The target was phage P2 baseplate assembly protein gpV from Hydrogenimonas thermophila.

Target sequence: MSQELLRKLSNIVQVGTVTETKSDEGLALARVNILGRVTDFLPIVMISNSFMKVWMPVQVNEQVLVVSPFGEANSGFIIPSVYHKSNKEPEGSTSKNAIFQIGQVKFVCDGETVTVESKNFKLDREGNLTVTGRITDTLGDLTGHEHSVKDHSTAVSRG

Starting minibinder sequence: SSYMMTKEEYIEKFKEQVEDLLSYPDDSEEVKAVKRLIPSIAIDLGAYFGIVDAEELKEIYQEILNQ

All structures were modelled, and every binding effect was predicted from them rather than measured.

## Mutant 1: M4I, V34L

The binder's loop residue Met4 lay against target Leu27, Pro43 and Phe77, and its helix 2 residue Val34 against target Met1 and Leu5. With M4I and V34L, it was predicted to bind better, and this became the working design. Ile4 kept the same partners, Leu34 kept only Met1, and binder Ser2 gained hydrogen bonds to target Glu25. Branched isoleucine may have steadied the loop, although neither substitution was tested alone.

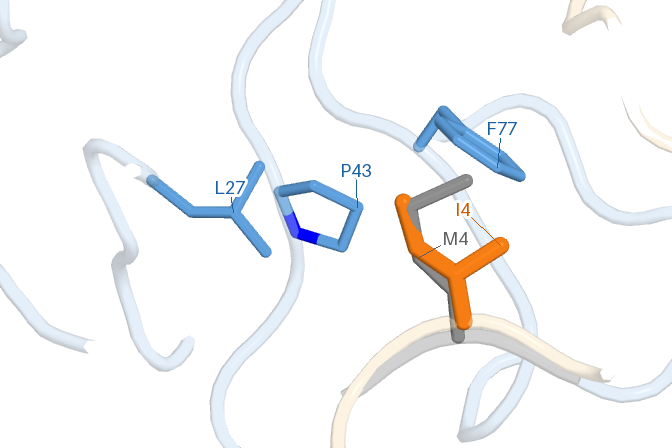
M4I beside target Leu27, Pro43 and Phe77, with the old side chain gray, the new one orange and target residues blue. Each close-up shows one of several predicted models, with close polar atoms joined by dashes; the text counts only contacts that most of the models share.

## Mutant 2: L34H, I41W

L34H and I41W changed helix 2 residues touching target Met1 and Ile12, respectively. The predicted consequence was weakened binding. Both contacts persisted, but binder Val31 lost target Met1. Polar histidine or bulky tryptophan may have suited these aliphatic partners less well.

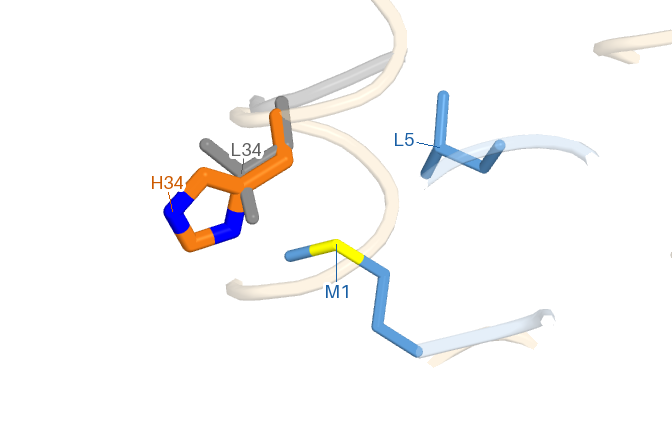
L34H beside target Met1 and Leu5.

## Mutant 3: F14Y, V52A

F14Y altered a helix 1 contact with target Phe70, and V52A a loop residue without a steady partner. Incorporating both was predicted to reduce affinity sharply. No reliable binding arrangement emerged, possibly because the added hydroxyl was poorly accommodated against Phe70.

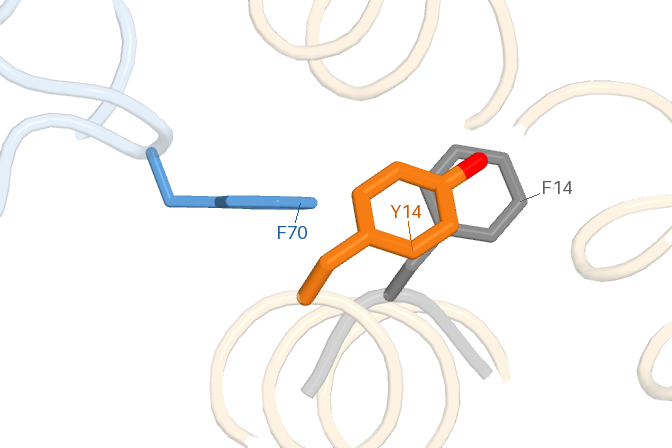
F14Y beside target Phe70.

## Mutant 4: S2N, I4L, A42Y, F49Y

S2N and I4L changed loop residues contacting target Glu25, Leu27, Pro43 and Phe77; A42Y and F49Y changed helix 2 contacts with target Phe70 and Phe77. Modelling suggested a much looser binder than the working design. It could not be placed reliably, perhaps because tyrosine at position 42 crowded Phe70.

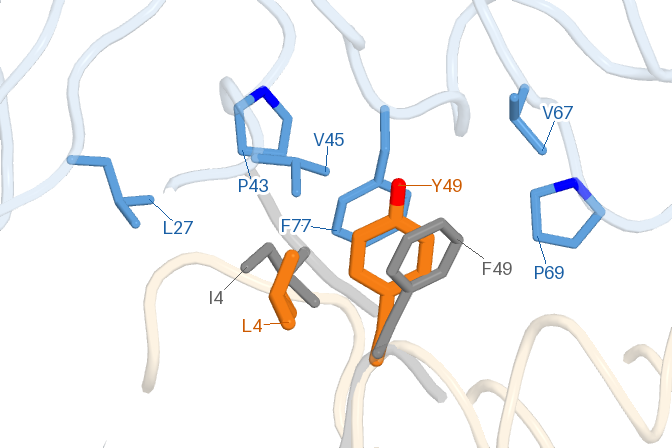
I4L and F49Y, overlaid on the earlier pose, near target Leu27, Pro43, Val67 and Phe77.

## Mutant 5: F14H, A42Y, L45I, F49V

F14H and A42Y replaced neighbors of target Phe70, while L45I and F49V replaced residues covering target Val67, Pro69 and Phe77. In this mutant, predicted binding was greatly diminished. The complex was uncertain, and reshaping so much of the hydrophobic face probably spoiled its fit.

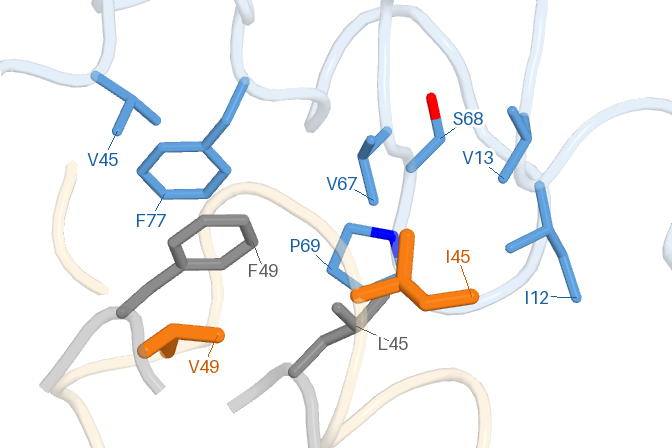
L45I and F49V, overlaid on the earlier pose, near target Val67, Pro69 and Phe77.

## Mutant 6: Y3N, Y10F

Binder Tyr3 hydrogen-bonded to target Lys22 and Asp24 and nestled against Glu25, Leu27, Leu29 and Phe41; binder Tyr10 touched target Pro69 and Phe70. The computed effect of Y3N and Y10F on binding was a large reduction. No dependable complex emerged, plausibly because asparagine could not replace the ring's broad packing.

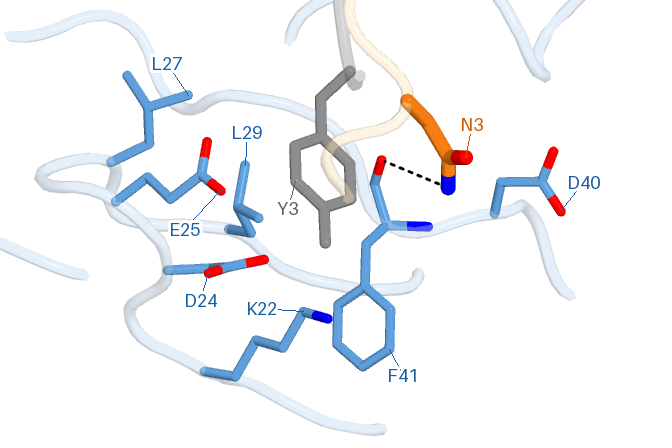
Y3N among target Lys22, Asp24, Leu29 and Phe41.

## Mutant 7: S1R, M5I, L34F, L45E

S1R and M5I changed marginal loop contacts, L34F a contact with target Met1, and L45E one with target Val67 and Pro69. With these made, the binder was expected to bind far worse. Its placement was unresolved; burying glutamate against nonpolar residues was a likely cost.

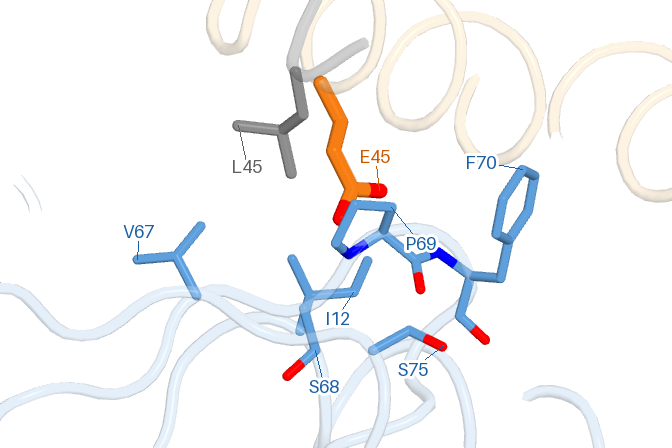
L45E, overlaid on the earlier pose, near target Val67, Pro69 and Phe70.

## Mutant 8: Q17N, I38M

Binder Gln17 hydrogen-bonded to target Lys8 and touched Phe70, while binder Ile38 met target Lys8 and Leu9. The predicted consequence of Q17N and I38M was preserved binding, and they were not adopted. Asn17 kept both contacts and Met38 lost Leu9. A new salt bridge from binder Asp20 to Lys8 may have offset lost hydrogen bonds to target Glu25.

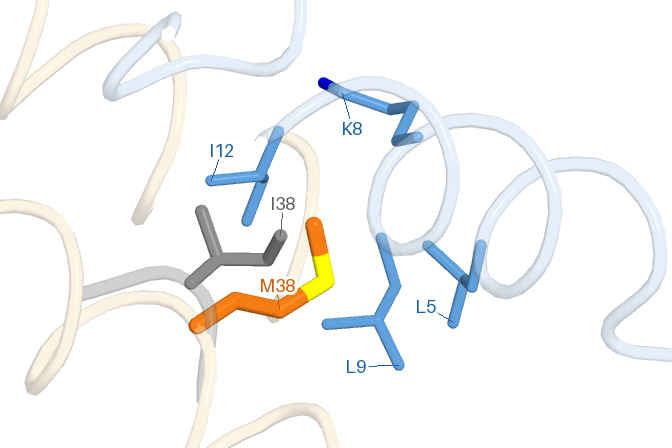
I38M beside target Leu5, Lys8, Leu9 and Ile12.

## Mutant 9: I4V, A42F

I4V shortened the residue against target Leu27, Pro43 and Phe77, and A42F enlarged one against target Phe70. Incorporating them lowered computed affinity greatly. The binder had no well-defined position, again consistent with crowding at position 42, although reduced loop packing could have contributed.

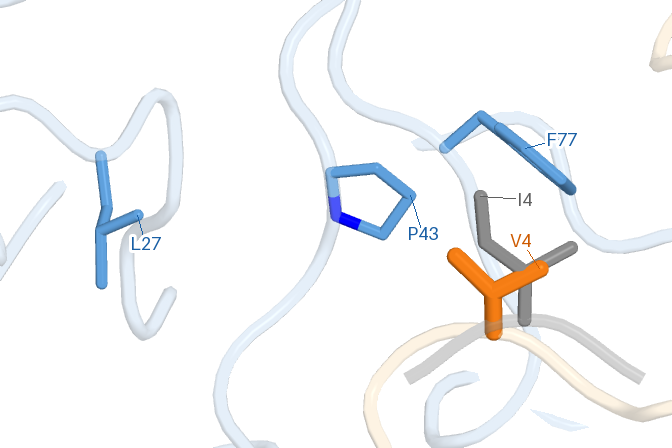
I4V beside target Leu27, Pro43 and Phe77.

## Mutant 10: E16A, Y48F

Binder Glu16, in helix 1, had no steady partner, and Tyr48, in helix 2, only grazed target Val45. E16A and Y48F were predicted to make a tighter binder, which became the working design. Neither new residue contacted the target consistently, so the benefit lacked a direct explanation. Elsewhere, binder Asp20 formed a salt bridge with target Lys8, binder Gln17 lost its bond to that lysine, and binder Met5 reached target Phe70.

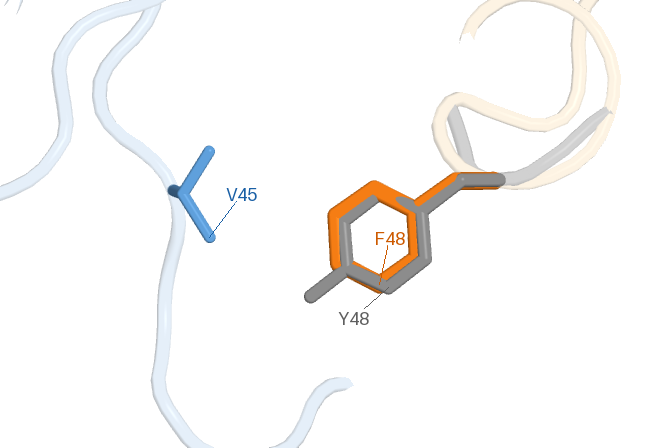
Y48F beside target Val45.

## Mutant 11: M5W, F14K

M5W and F14K replaced two residues resting on target Phe70. The mutant's modelled binding was severely diminished. No convincing complex formed, perhaps because lysine brought charge to an aromatic contact or tryptophan did not fit.

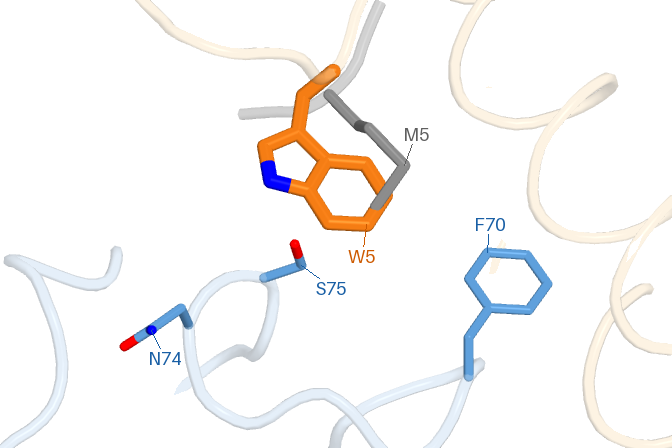
M5W, overlaid on the earlier pose, near target Phe70, Asn74 and Ser75.

## Mutant 12: S1N, F49L

Binder Ser1 hydrogen-bonded to target Glu25, and binder Phe49 covered target Val67, Pro69 and Phe77. The predicted effect of S1N and F49L was a large reduction in binding. Asn1 lost the hydrogen bond and the smaller Leu49 reached only Phe77; either loss could have mattered.

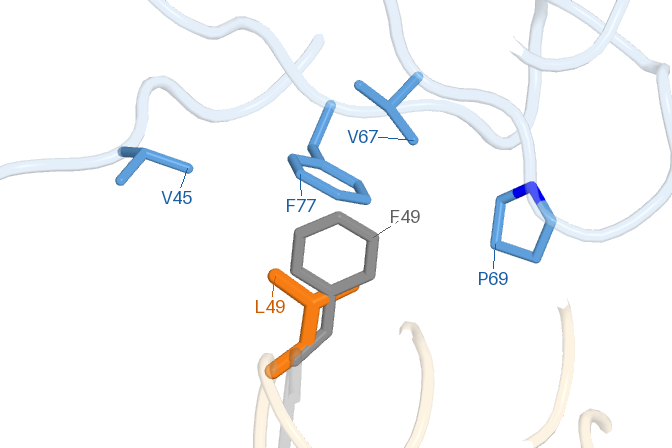
F49L beside target Val45, Val67, Pro69 and Phe77.

## Mutant 13: S1N, K13V

S1N again changed a partner of target Glu25, while K13V replaced a helix 1 lysine that touched target Phe70 and paired with Glu72. With both, the binder was predicted to bind much worse. Each residue still touched the target, but the hydrogen bond and salt bridge disappeared, suggesting that packing could not replace them.

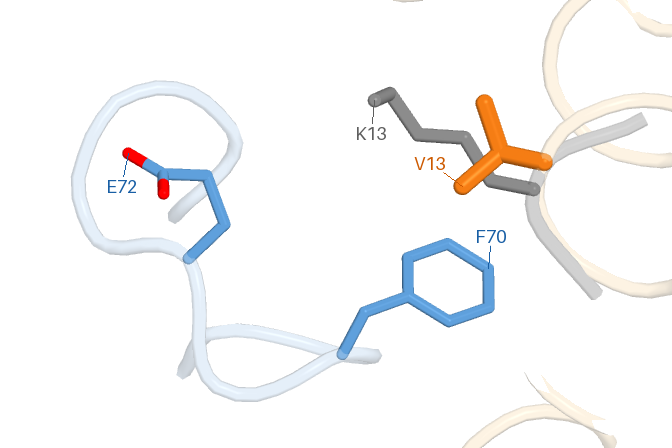
K13V beside target Phe70 and Glu72.

## Mutant 14: Y3L, I4A, L45K, F49I

Y3L and I4A shrank loop residues around target Leu27, while L45K and F49I changed those covering target Val67, Pro69 and Phe77. The computed consequence was greatly weakened binding. No trustworthy arrangement remained, probably reflecting lost packing and a charge facing nonpolar surface.

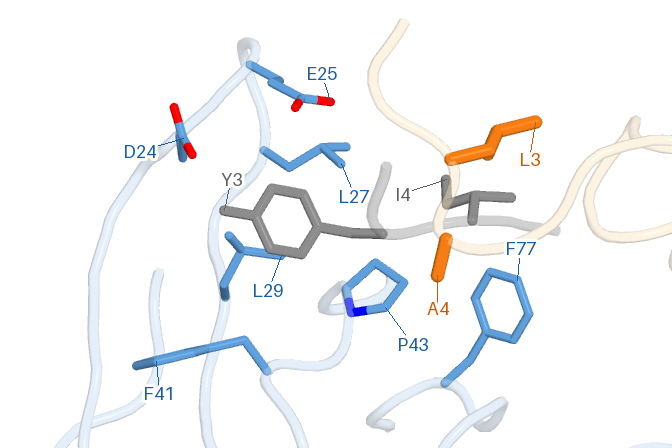
Y3L and I4A, overlaid on the earlier pose, near target Leu27, Phe41, Pro43 and Phe77.

## Mutant 15: Y10Q, D20L

In helix 1, Y10Q replaced the ring against target Pro69 and Phe70, and D20L the acid paired with target Lys8. Incorporating both was expected to cut affinity substantially. Gln10 had no steady contact, Leu20 merely brushed Lys8, and hydrogen bonds to target Glu25 vanished. Both substitutions plausibly removed anchors.

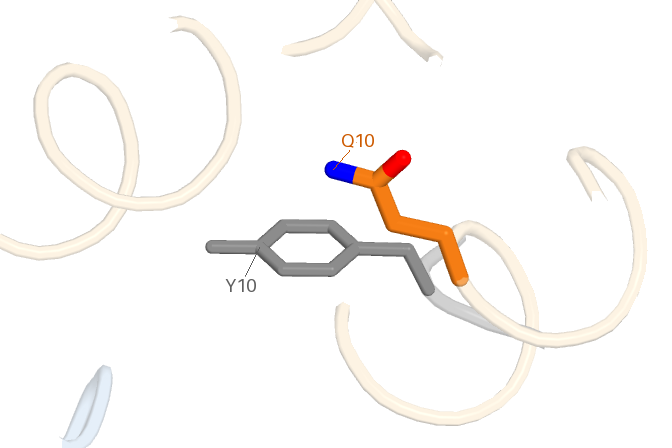
Y10Q, with the old binder overlaid on the new pose and no target residue near enough to draw.

## Mutant 16: T6S, V31S, S40G, D44K

V31S changed a helix 2 residue against target Ser2 and Leu5; T6S, S40G and D44K changed residues without steady partners. Together they gave a predicted tighter binder, which became the working design. Ser31 hydrogen-bonded to target Ser2, and binder Lys35 regained target Leu5. The polar pairing may have helped, although its contribution was not isolated.

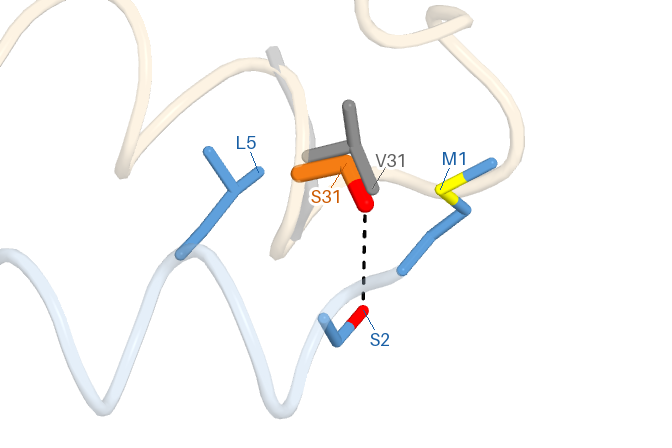
V31S beside target Met1, Ser2 and Leu5.

## Mutant 17: I4F, Y24D

I4F enlarged the residue against target Leu27, Pro43 and Phe77, and Y24D replaced a loop ring spanning target Met1, Glu4, Leu5 and Lys8. Predicted binding of this mutant was strongly diminished. Phe4 kept its partners, but Asp24 scarcely reached the target and binder Ser2 lost its bonds to target Glu25. Losing the tyrosine's packing was a likely cause.

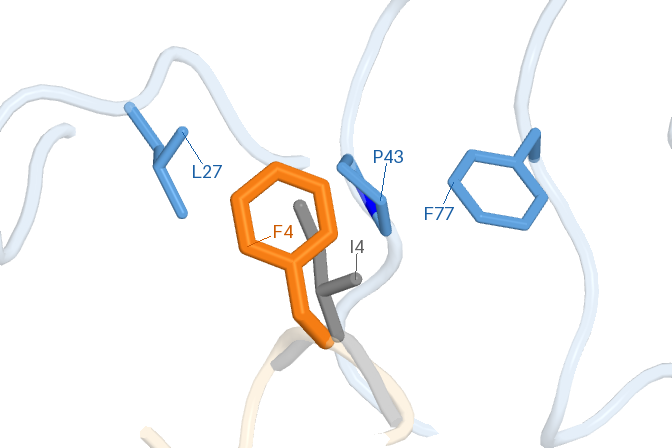
I4F beside target Leu27, Pro43 and Phe77.

## Mutant 18: L34T, A42D

Binder Leu34 now touched target Leu5 and Leu6, and binder Ala42 touched target Phe70. The modelled effect of L34T and A42D on binding was about neutral, and neither was retained. Thr34 met target Met1, while Asp42 hydrogen-bonded to the Phe70 backbone, perhaps compensating for lost packing on target Leu9.

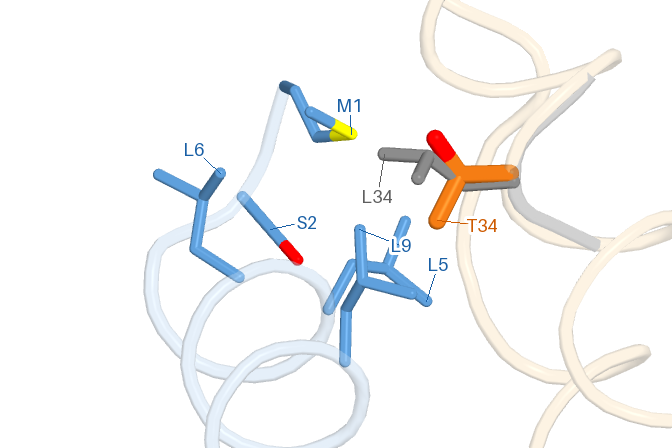
L34T near target Met1, Leu5, Leu6 and Leu9.

## Mutant 19: Y3F, D27L

Y3F removed the hydroxyl from the residue bonded to target Lys22 and Asp24, and D27L changed a loop residue skimming target Met1. With both made, the binder was predicted to bind worse. Binder Leu27 settled against Met1, and Phe3 kept most packing but lost both hydrogen bonds, suggesting that the hydroxyl mattered.

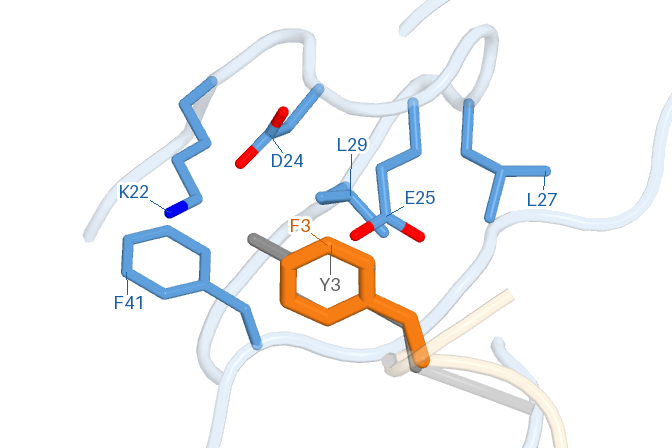
Y3F among target Lys22, Asp24, Leu29 and Phe41.

## Final design

The best design was mutant 16, carrying M4I, T6S, E16A, V31S, V34L, S40G, D44K and Y48F. It was predicted to bind far better than the start, through a confidently modelled interface.

Final sequence: SSYIMSKEEYIEKFKAQVEDLLSYPDDSEESKALKRLIPGIAIKLGAFFGIVDAEELKEIYQEILNQ

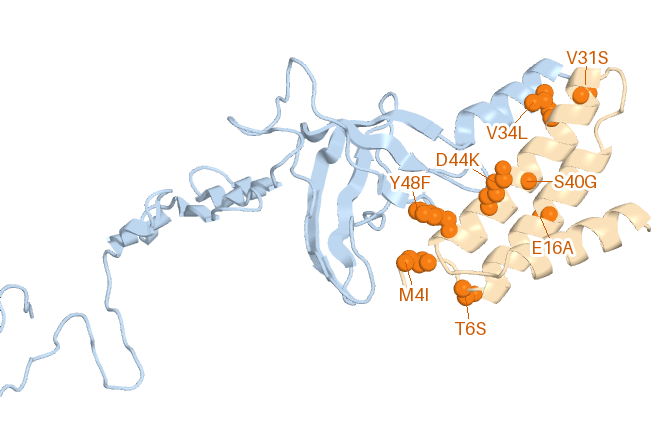
The final complex, with the target pale blue, the binder pale orange and side chains differing from the start as orange spheres.

## What the predictions favored

Because substitutions came in groups, individual preferences were inferred. The predictions favored a hydrophobic center: binder Tyr10 and Phe14 against target Phe70, with binder Ile4, Leu45 and Phe49 covering target Val67, Pro69 and Phe77. Binder Tyr24 and aliphatic helix 2 residues lined the target's N-terminal helix, with some latitude at positions 34 and 38.

Around this center, they favored matched polar groups: binder Tyr3 with target Lys22 and Asp24, and binder Ser1, Lys13, Asp20 and Ser31 with target Glu25, Glu72, Lys8 and Ser2, respectively. They disfavored designs with aromatic rings at binder position 42, charges at 45, more polar residues at 14, or no ring at 3, 10, 24 or 49.